Fitting a nanobody to a peptidyl-prolyl isomerase

A protein surface that mixes oily and charged side chains poses an awkward problem: a binder must cover the oily ones without stripping water from charges that it cannot pair. The site considered here, on a peptidyl-prolyl cis-trans isomerase from Thermoactinomycetaceae, is such a mixture, and the binder is a nanobody.

Target sequence: MEAIILITGKVNHTVTLDPTLWIFDERRFEMKEYFPDIDGLGMEFAPFLAHAEPQVDADHVVLHQQDGTQIPLSLKAAQQAILQFAEQGKPIGSDGPALFYLNDGSHRNQPIGSIRKVEVK

Starting nanobody: QVQLVESGGGLVQAGGSLRLSCVVSGSVFDLSAVGWYRQAPGKQRELVAAIIYLIPIYYVDSVKGRFTISKDNAKKTVYLQMNSLKPEDTADYFCNLNDGTKSDFNVWGQGTQVTVSS

In silico complex, binder last:
Amino acid sequence: MEAIILITGKVNHTVTLDPTLWIFDERRFEMKEYFPDIDGLGMEFAPFLAHAEPQVDADHVVLHQQDGTQIPLSLKAAQQAILQFAEQGKPIGSDGPALFYLNDGSHRNQPIGSIRKVEVK
Amino acid sequence: QVQLVESGGGLVQAGGSLRLSCVVSGSVFDLSAVGWYRQAPGKQRELVAAIIYLIPIYYVDSVKGRFTISKDNAKKTVYLQMNSLKPEDTADYFCNLNDGTKSDFNVWGQGTQVTVSS
């Protein structure tokens, strides 16, 4: 069973993400480049969000976690997000398939896990 | 220095089976991520199956239920068992190895040809 993340809502194109495949994506980077104390590999979220093409009236996004929890983020915060997809050489476990890190200058290392959908509103 | 050598390709009738092997030398193999890719003439290279450690993580839809990726750490070998082969499986097959802890480690093999006759 694979876990995916869907980008949907006020977008021109629904985008399906499979973070387990990002080990083969040349855009991947080591998390230490953004967060020195975090080992692992990550991807920037912005290119995926851009690929979905948020509509001109899009205002924010809502992260939908597996348990139904909804977390609103500004569109700018989503565009700056870093998604960790590997930890200690392995895919993210039960909190996967990716961990969202806000990259907003606060230096917070507390990721948001278990995300299944990013809904643009 | 890491090298990948593919083998096991050849000519086979539709409905037949082949097992491809990708032997890895010169690196830490246990934490590797290995993908099998294929490229048919005139087409772009396509990820077919992938395995991280001992866990298969991906199969392209056209091969699900027919192909199985597996890994033997003792022999430093990744296998692609291809069953119920179809003419559209005809391609050069390549293995690709990445280190799951580094972003700049990526190695390709030279490939092995699979031809499936109708």

Residues are numbered sequentially along each chain, not by an antibody convention. All structures and changes in binding described here come from computation, and none from experiment. Each mutant is made from, and compared with, the best design so far, called the template. The first template is the starting nanobody, which the modelling cannot place reliably on the target.

What does serine in place of the nanobody's Lys102, in CDR3, do? It is expected to reduce affinity. The replacement removes a positive charge and shortens the side chain, but neither design has a dependable pose, so no particular contact can be blamed.

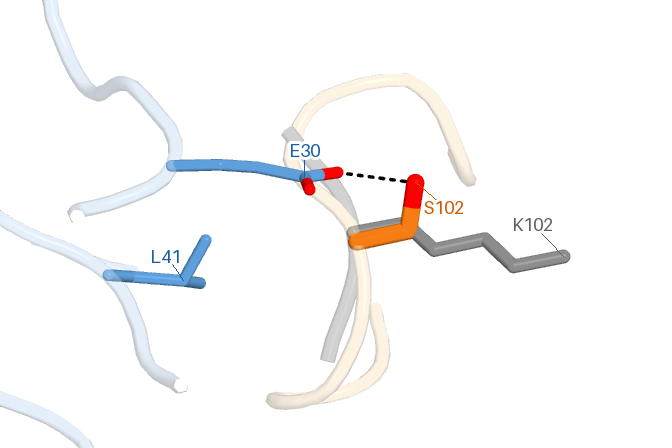
Serine in place of Lys102 near target Glu30 and Leu41, with the old side chain gray, the new one orange and target residues blue. The close-ups each come from a single predicted structure, whose polar contacts are dashed; the text counts only contacts that most of the models share.

How does leucine fare in place of the neighbouring Ser103? This mutant underperforms in silico. A small hydroxyl-bearing side chain gives way to a bulky hydrocarbon, and the binding geometry remains uncertain.

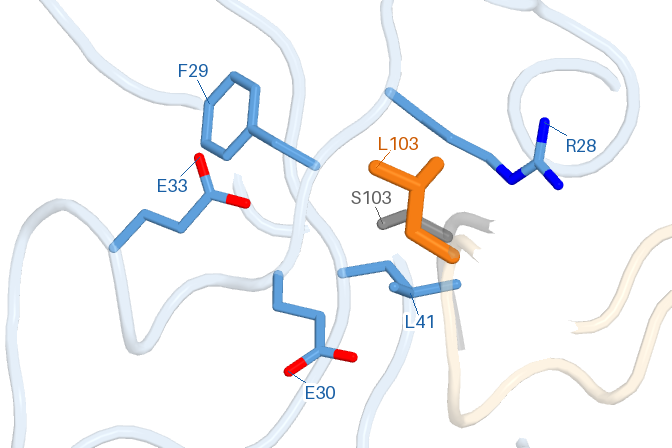
Leucine in place of Ser103, with target Arg28, Phe29, Glu30, Glu33 and Leu41.

And asparagine in place of Ser103? It is predicted to be harmful. The position stays polar but grows, and again no trustworthy complex emerges to show why that matters.

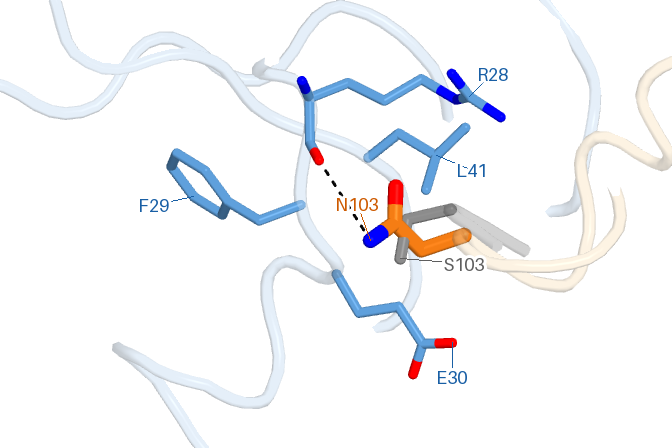
Asparagine in place of Ser103, with target Arg28, Phe29, Glu30 and Leu41.

What follows from glutamate in place of Asp99, also in CDR3? The mutant is predicted to bind more weakly. The negative charge is kept and reaches one carbon farther, but with both poses in doubt the result has no structural explanation.

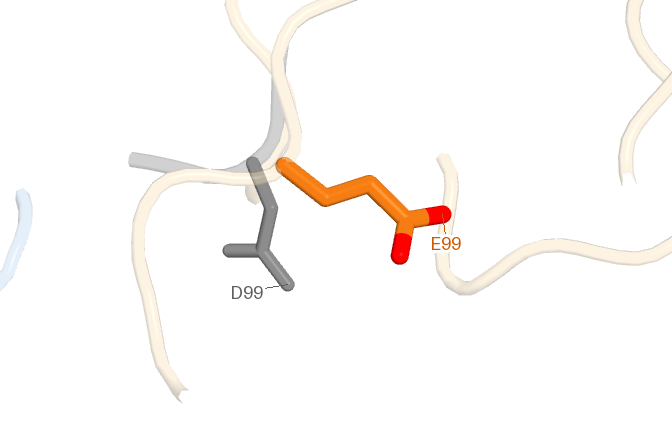
Glutamate in place of Asp99, with the old binder laid onto the new pose and no target residue close enough to draw.

What if valine replaces both Tyr53 in CDR2 and Ser103 in CDR3? The pair is predicted to be damaging. One position loses an aromatic ring and the other gains a branched hydrocarbon. Their effects cannot be separated, and the nanobody still has no settled placement.

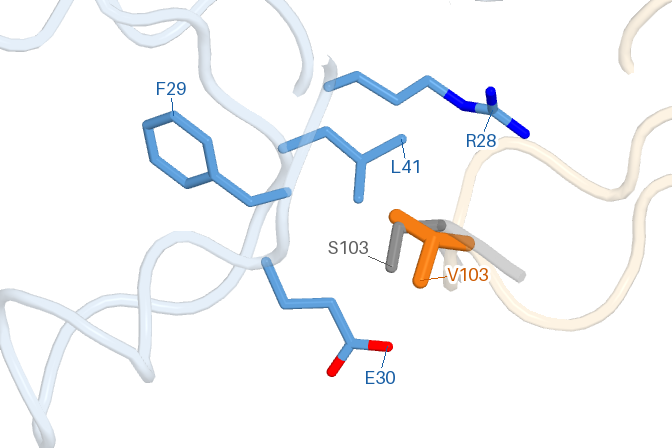
Valine in place of Ser103, with target Arg28, Phe29, Glu30 and Leu41.

What is the effect of alanine in place of Thr101 together with arginine in place of Lys102? These CDR3 replacements are expected to reduce affinity. A hydroxyl disappears and an amine becomes a broader guanidinium group, but no reliable contacts are available to implicate either.

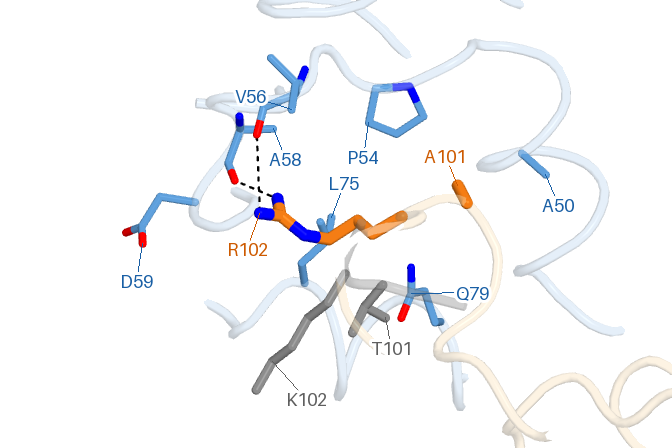
Alanine in place of Thr101 and arginine in place of Lys102, with the old binder laid onto the new pose and target residues including Pro54, Val56, Asp59 and Leu75.

How does alanine do in place of Ser103? It is predicted to be advantageous, and this mutant becomes the template. A credible pose now appears, in which Ala103 rests against the target's Arg28 and Phe29 and makes backbone hydrogen bonds with Arg28 and Glu30. Such bonds require the chains to come close. Given the results with serine, leucine and asparagine, a reasonable inference is that this position suits a side chain that is both small and nonpolar.

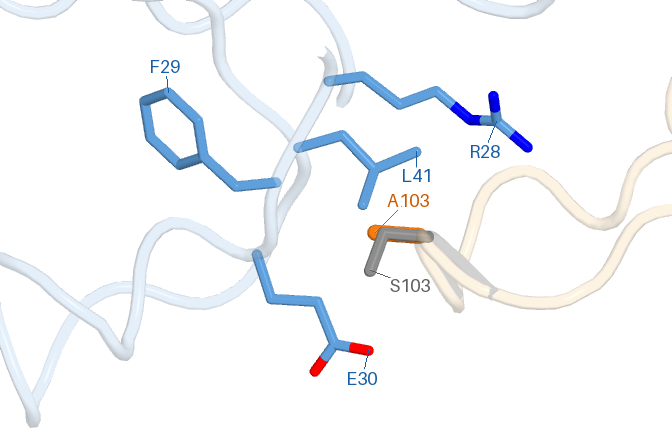
Alanine in place of Ser103, with target Arg28, Phe29, Glu30 and Leu41.

What happens with arginine in place of Asn98 in CDR3? The mutant is predicted to bind more tightly, and the replacement is carried forward alongside Ala103. Asn98 lies against the target's Ile23 and hydrogen-bonds to Arg28. Arg98 gives up that bond but forms a salt bridge with Glu26, hydrogen-bonds to the backbone of Ile23, and lies along Ile23, Phe24 and Arg28. Its long stem and charged tip seem to suit this mixed surface well enough to offset the nearby positive charge of Arg28. Elsewhere, the nanobody's Leu47 gains contact with target Phe24, while its Ile57 loses contact with target Thr20.

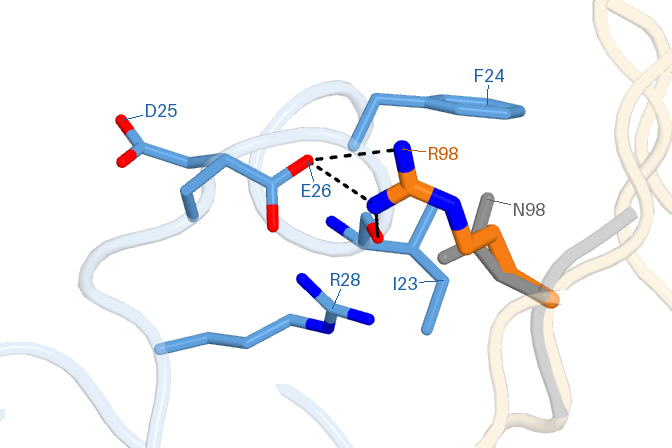
Arginine in place of Asn98, with target Ile23, Phe24, Asp25, Glu26 and Arg28.

What comes of aspartate in place of Gly100 in CDR3? It is predicted to be very harmful. Gly100 just grazes the target's Ile23, Leu41, Ala86 and Gly89, whereas the mutant cannot be placed with confidence. These largely nonpolar neighbours may leave little room for a side chain and offer no partner for a charge. The loop may also need glycine's freedom to bend.

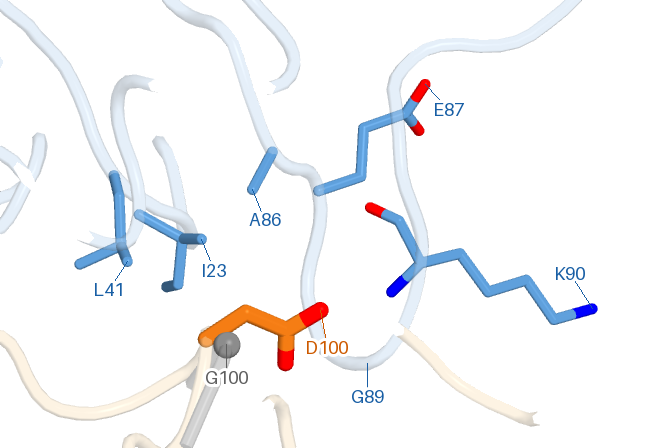
Aspartate in place of Gly100, with target Ile23, Leu41, Ala86, Glu87, Gly89 and Lys90.

In CDR1, how do serine in place of Ala33 and isoleucine in place of Val34 fare together? The mutant underperforms in silico. Position 33 sits against the target's Ile23 and Phe24 both before and after, and position 34 only brushes Phe24 in either case, so the contacts do not explain the loss. A hydroxyl facing oily residues could be costly, but this mutant cannot distinguish that from an effect of the larger isoleucine.

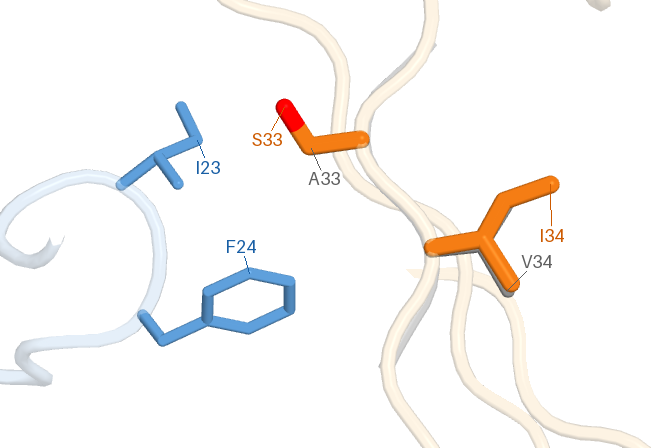
Serine in place of Ala33 and isoleucine in place of Val34, with target Ile23 and Phe24.

What does serine in place of Arg98 do? It is expected to reduce affinity sharply. The pose becomes unreliable once the side chain that pairs with the target's Glu26 and covers Ile23 and Phe24 is cut back. Serine, like the original asparagine, is short and neutral, which suggests that reach and positive charge are what make arginine useful here.

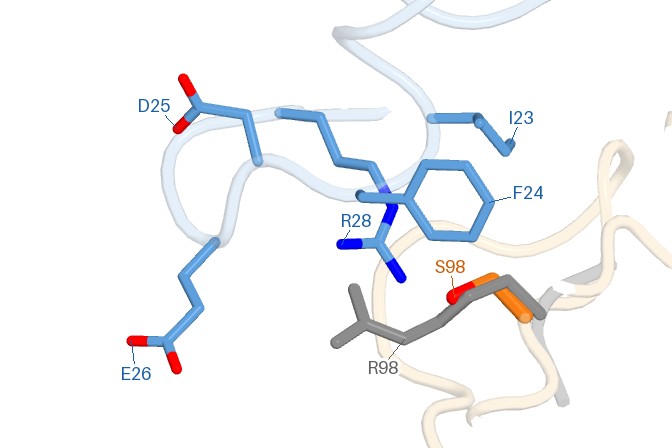
Serine in place of Arg98, with target Ile23, Phe24, Asp25, Glu26 and Arg28.

What about aspartate in place of Gly35, at the end of CDR1? The mutant is predicted to bind far more weakly. Gly35 makes glancing contact with the target's Phe24, and with aspartate no dependable pose remains. A carboxylate here would probably crowd the ring and lose water without finding a compensating partner.

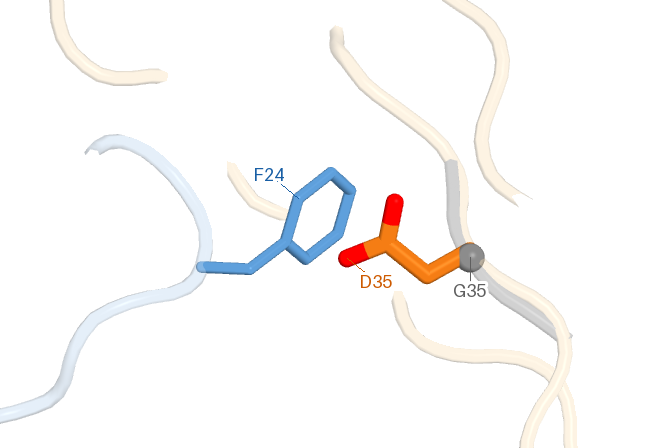
Aspartate in place of Gly35, with the mutant laid onto the template's pose beside target Phe24.

How does tyrosine fare in place of Asp99? It is predicted to be severely damaging. Asp99 has only marginal contact with the target's Ile23 and Leu41, yet the mutant has no convincing placement. Those contacts explain little. Since glutamate also fares poorly on the starting template, aspartate's short side chain may help to shape CDR3.

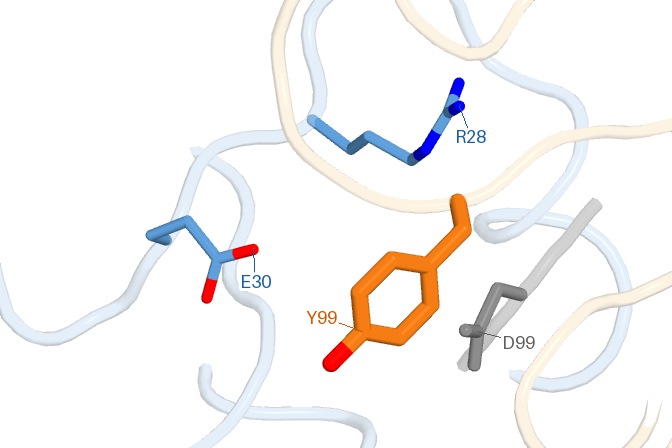
Tyrosine in place of Asp99, with target Arg28 and Glu30.

What results from tyrosine in place of Ile52 with isoleucine in place of Tyr53, a swap within CDR2? The mutant outperforms the template in silico by a wide margin and takes over that role. Ile52 scarcely reaches the target's Thr20 and Ile23, whereas Tyr52 packs against Ile23 and Pro91 and hydrogen-bonds to the backbone of Gly89. Tyr53 contacts the target's Lys90 and Pro91, and Ile53 keeps only Lys90. In addition, the nanobody's Leu31 meets target Lys90 and its Ile57 meets Thr20 and Leu21, while its Leu47 leaves Phe24. The ring seems better placed at 52, where it spans the target's helix and loop, but neither replacement is tested alone and the credit belongs to the pair.

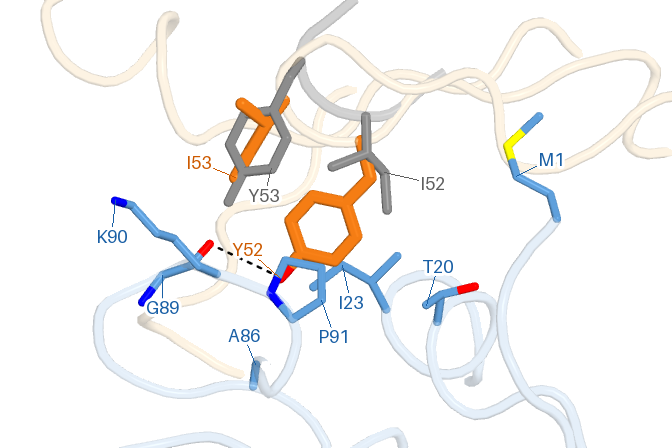
Tyrosine in place of Ile52 and isoleucine in place of Tyr53, with target residues including Thr20, Ile23, Gly89, Lys90 and Pro91.

On this template, what does serine in place of Ala33 do by itself? It is expected to reduce affinity greatly. Alanine's methyl group sits against the target's Ile23 and Phe24, and with serine the pose is no longer secure. This supports the inference that a hydroxyl is poorly accommodated on that oily patch, although the different template prevents a direct comparison with the earlier double replacement.

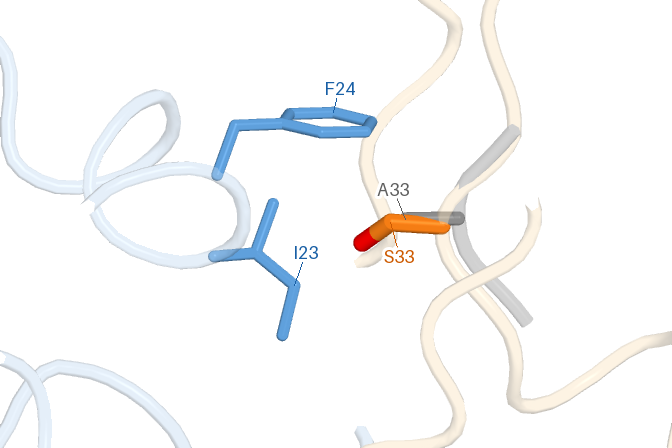
Serine in place of Ala33, with the mutant laid onto the template's pose beside target Ile23 and Phe24.

What is the effect of phenylalanine in place of Asn96, at the base of CDR3? The mutant underperforms badly in silico. Asn96 lightly touches the target's Phe24, and the mutant cannot be positioned reliably. Aromatic rings often pack well together, but there may be no space for another one here.

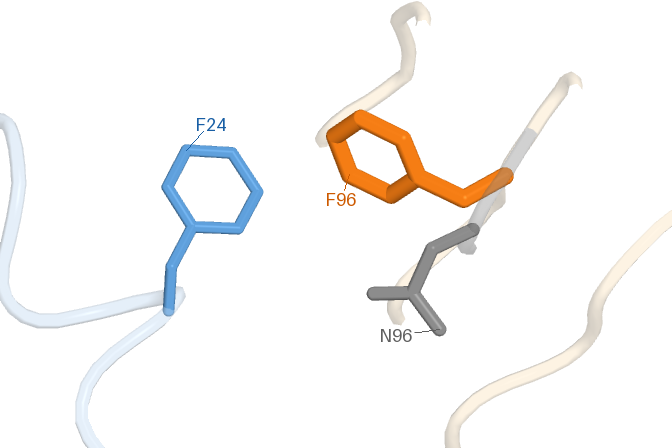
Phenylalanine in place of Asn96, with target Phe24.

How does arginine alone do in place of Lys102? This mutant is predicted to bind much more weakly. Both side chains are positive, and both only skim the target's Glu30 and Leu41, so the contacts leave the loss unexplained. Keeping the charge does not guarantee a harmless replacement.

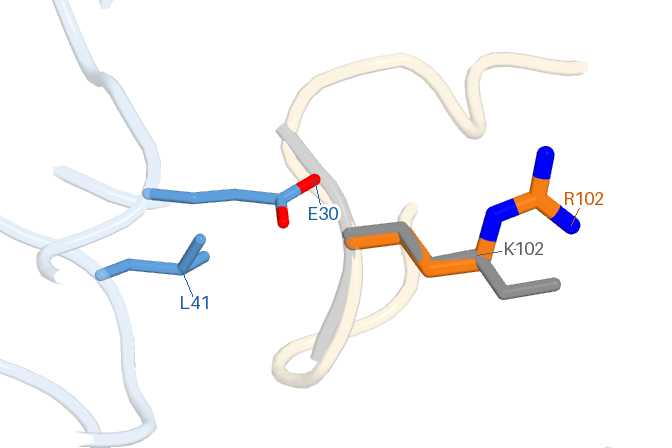
Arginine in place of Lys102, with target Glu30 and Leu41.

What if asparagine in place of Gly100 accompanies arginine in place of Lys102? The combination is predicted to be highly damaging. The template's light contacts, from Gly100 to the target's Ile23, Leu41, Ala86 and Gly89 and from Lys102 to Glu30 and Leu41, give way to an uncertain pose. Crowding at 100 would fit the aspartate result, but Arg102 is already costly alone, so asparagine's share is unknown.

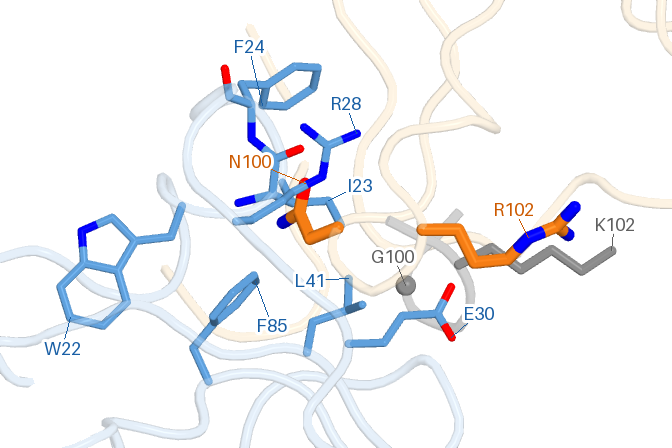
Asparagine in place of Gly100 and arginine in place of Lys102, with the mutant laid onto the template's pose and target residues including Ile23, Phe24, Arg28, Glu30 and Leu41.

The best design overall is therefore the template carrying Tyr52, Ile53, Arg98 and Ala103. It far outperforms the starting nanobody in silico, although its modelled interface is only moderately certain.

Final nanobody: QVQLVESGGGLVQAGGSLRLSCVVSGSVFDLSAVGWYRQAPGKQRELVAAIYILIPIYYVDSVKGRFTISKDNAKKTVYLQMNSLKPEDTADYFCNLRDGTKADFNVWGQGTQVTVSS

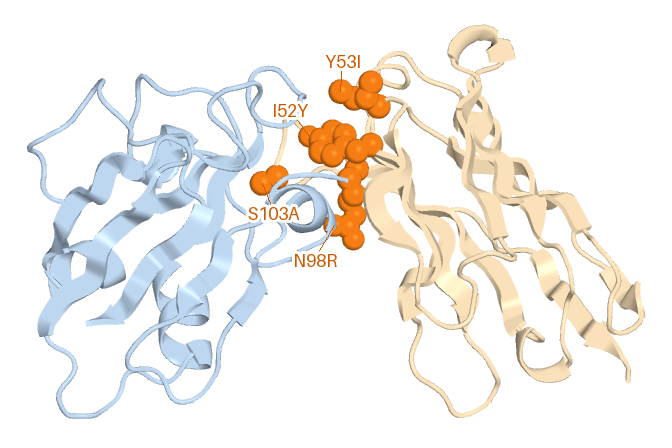
The final complex, with the target pale blue, the nanobody pale orange and side chains that differ from the start shown as orange spheres.

The predictions favor a binder that covers the target's helical Ile23 and Phe24 with small nonpolar side chains, as the nanobody's Ala33 and Ala50 do, and with a long, positive one at 98 that also reaches target Glu26. In CDR2 they favor tyrosine at 52 paired with isoleucine at 53, facing the target's loop from Gly89 to Pro91. The nanobody's Leu31 adds packing on Lys90, and its Ile57 and Tyr58 cover the helix at Thr20 and Leu21. In CDR3 they favor alanine at 103, which joins Phe105 in backbone hydrogen bonding to the target's stretch from Arg28 to Glu30. Like charges remain close between nanobody Arg98 and target Arg28, and between nanobody Asp104 and target Glu30, a pairing that no mutant tests.

On the nanobody, the predictions argue against a hydroxyl at 33, aspartate at 35 or 100, a ring at 96, a short neutral residue at 98 and bulk at 103. They also favor keeping Asp99 and Lys102, where even close chemical relatives are expected to reduce affinity.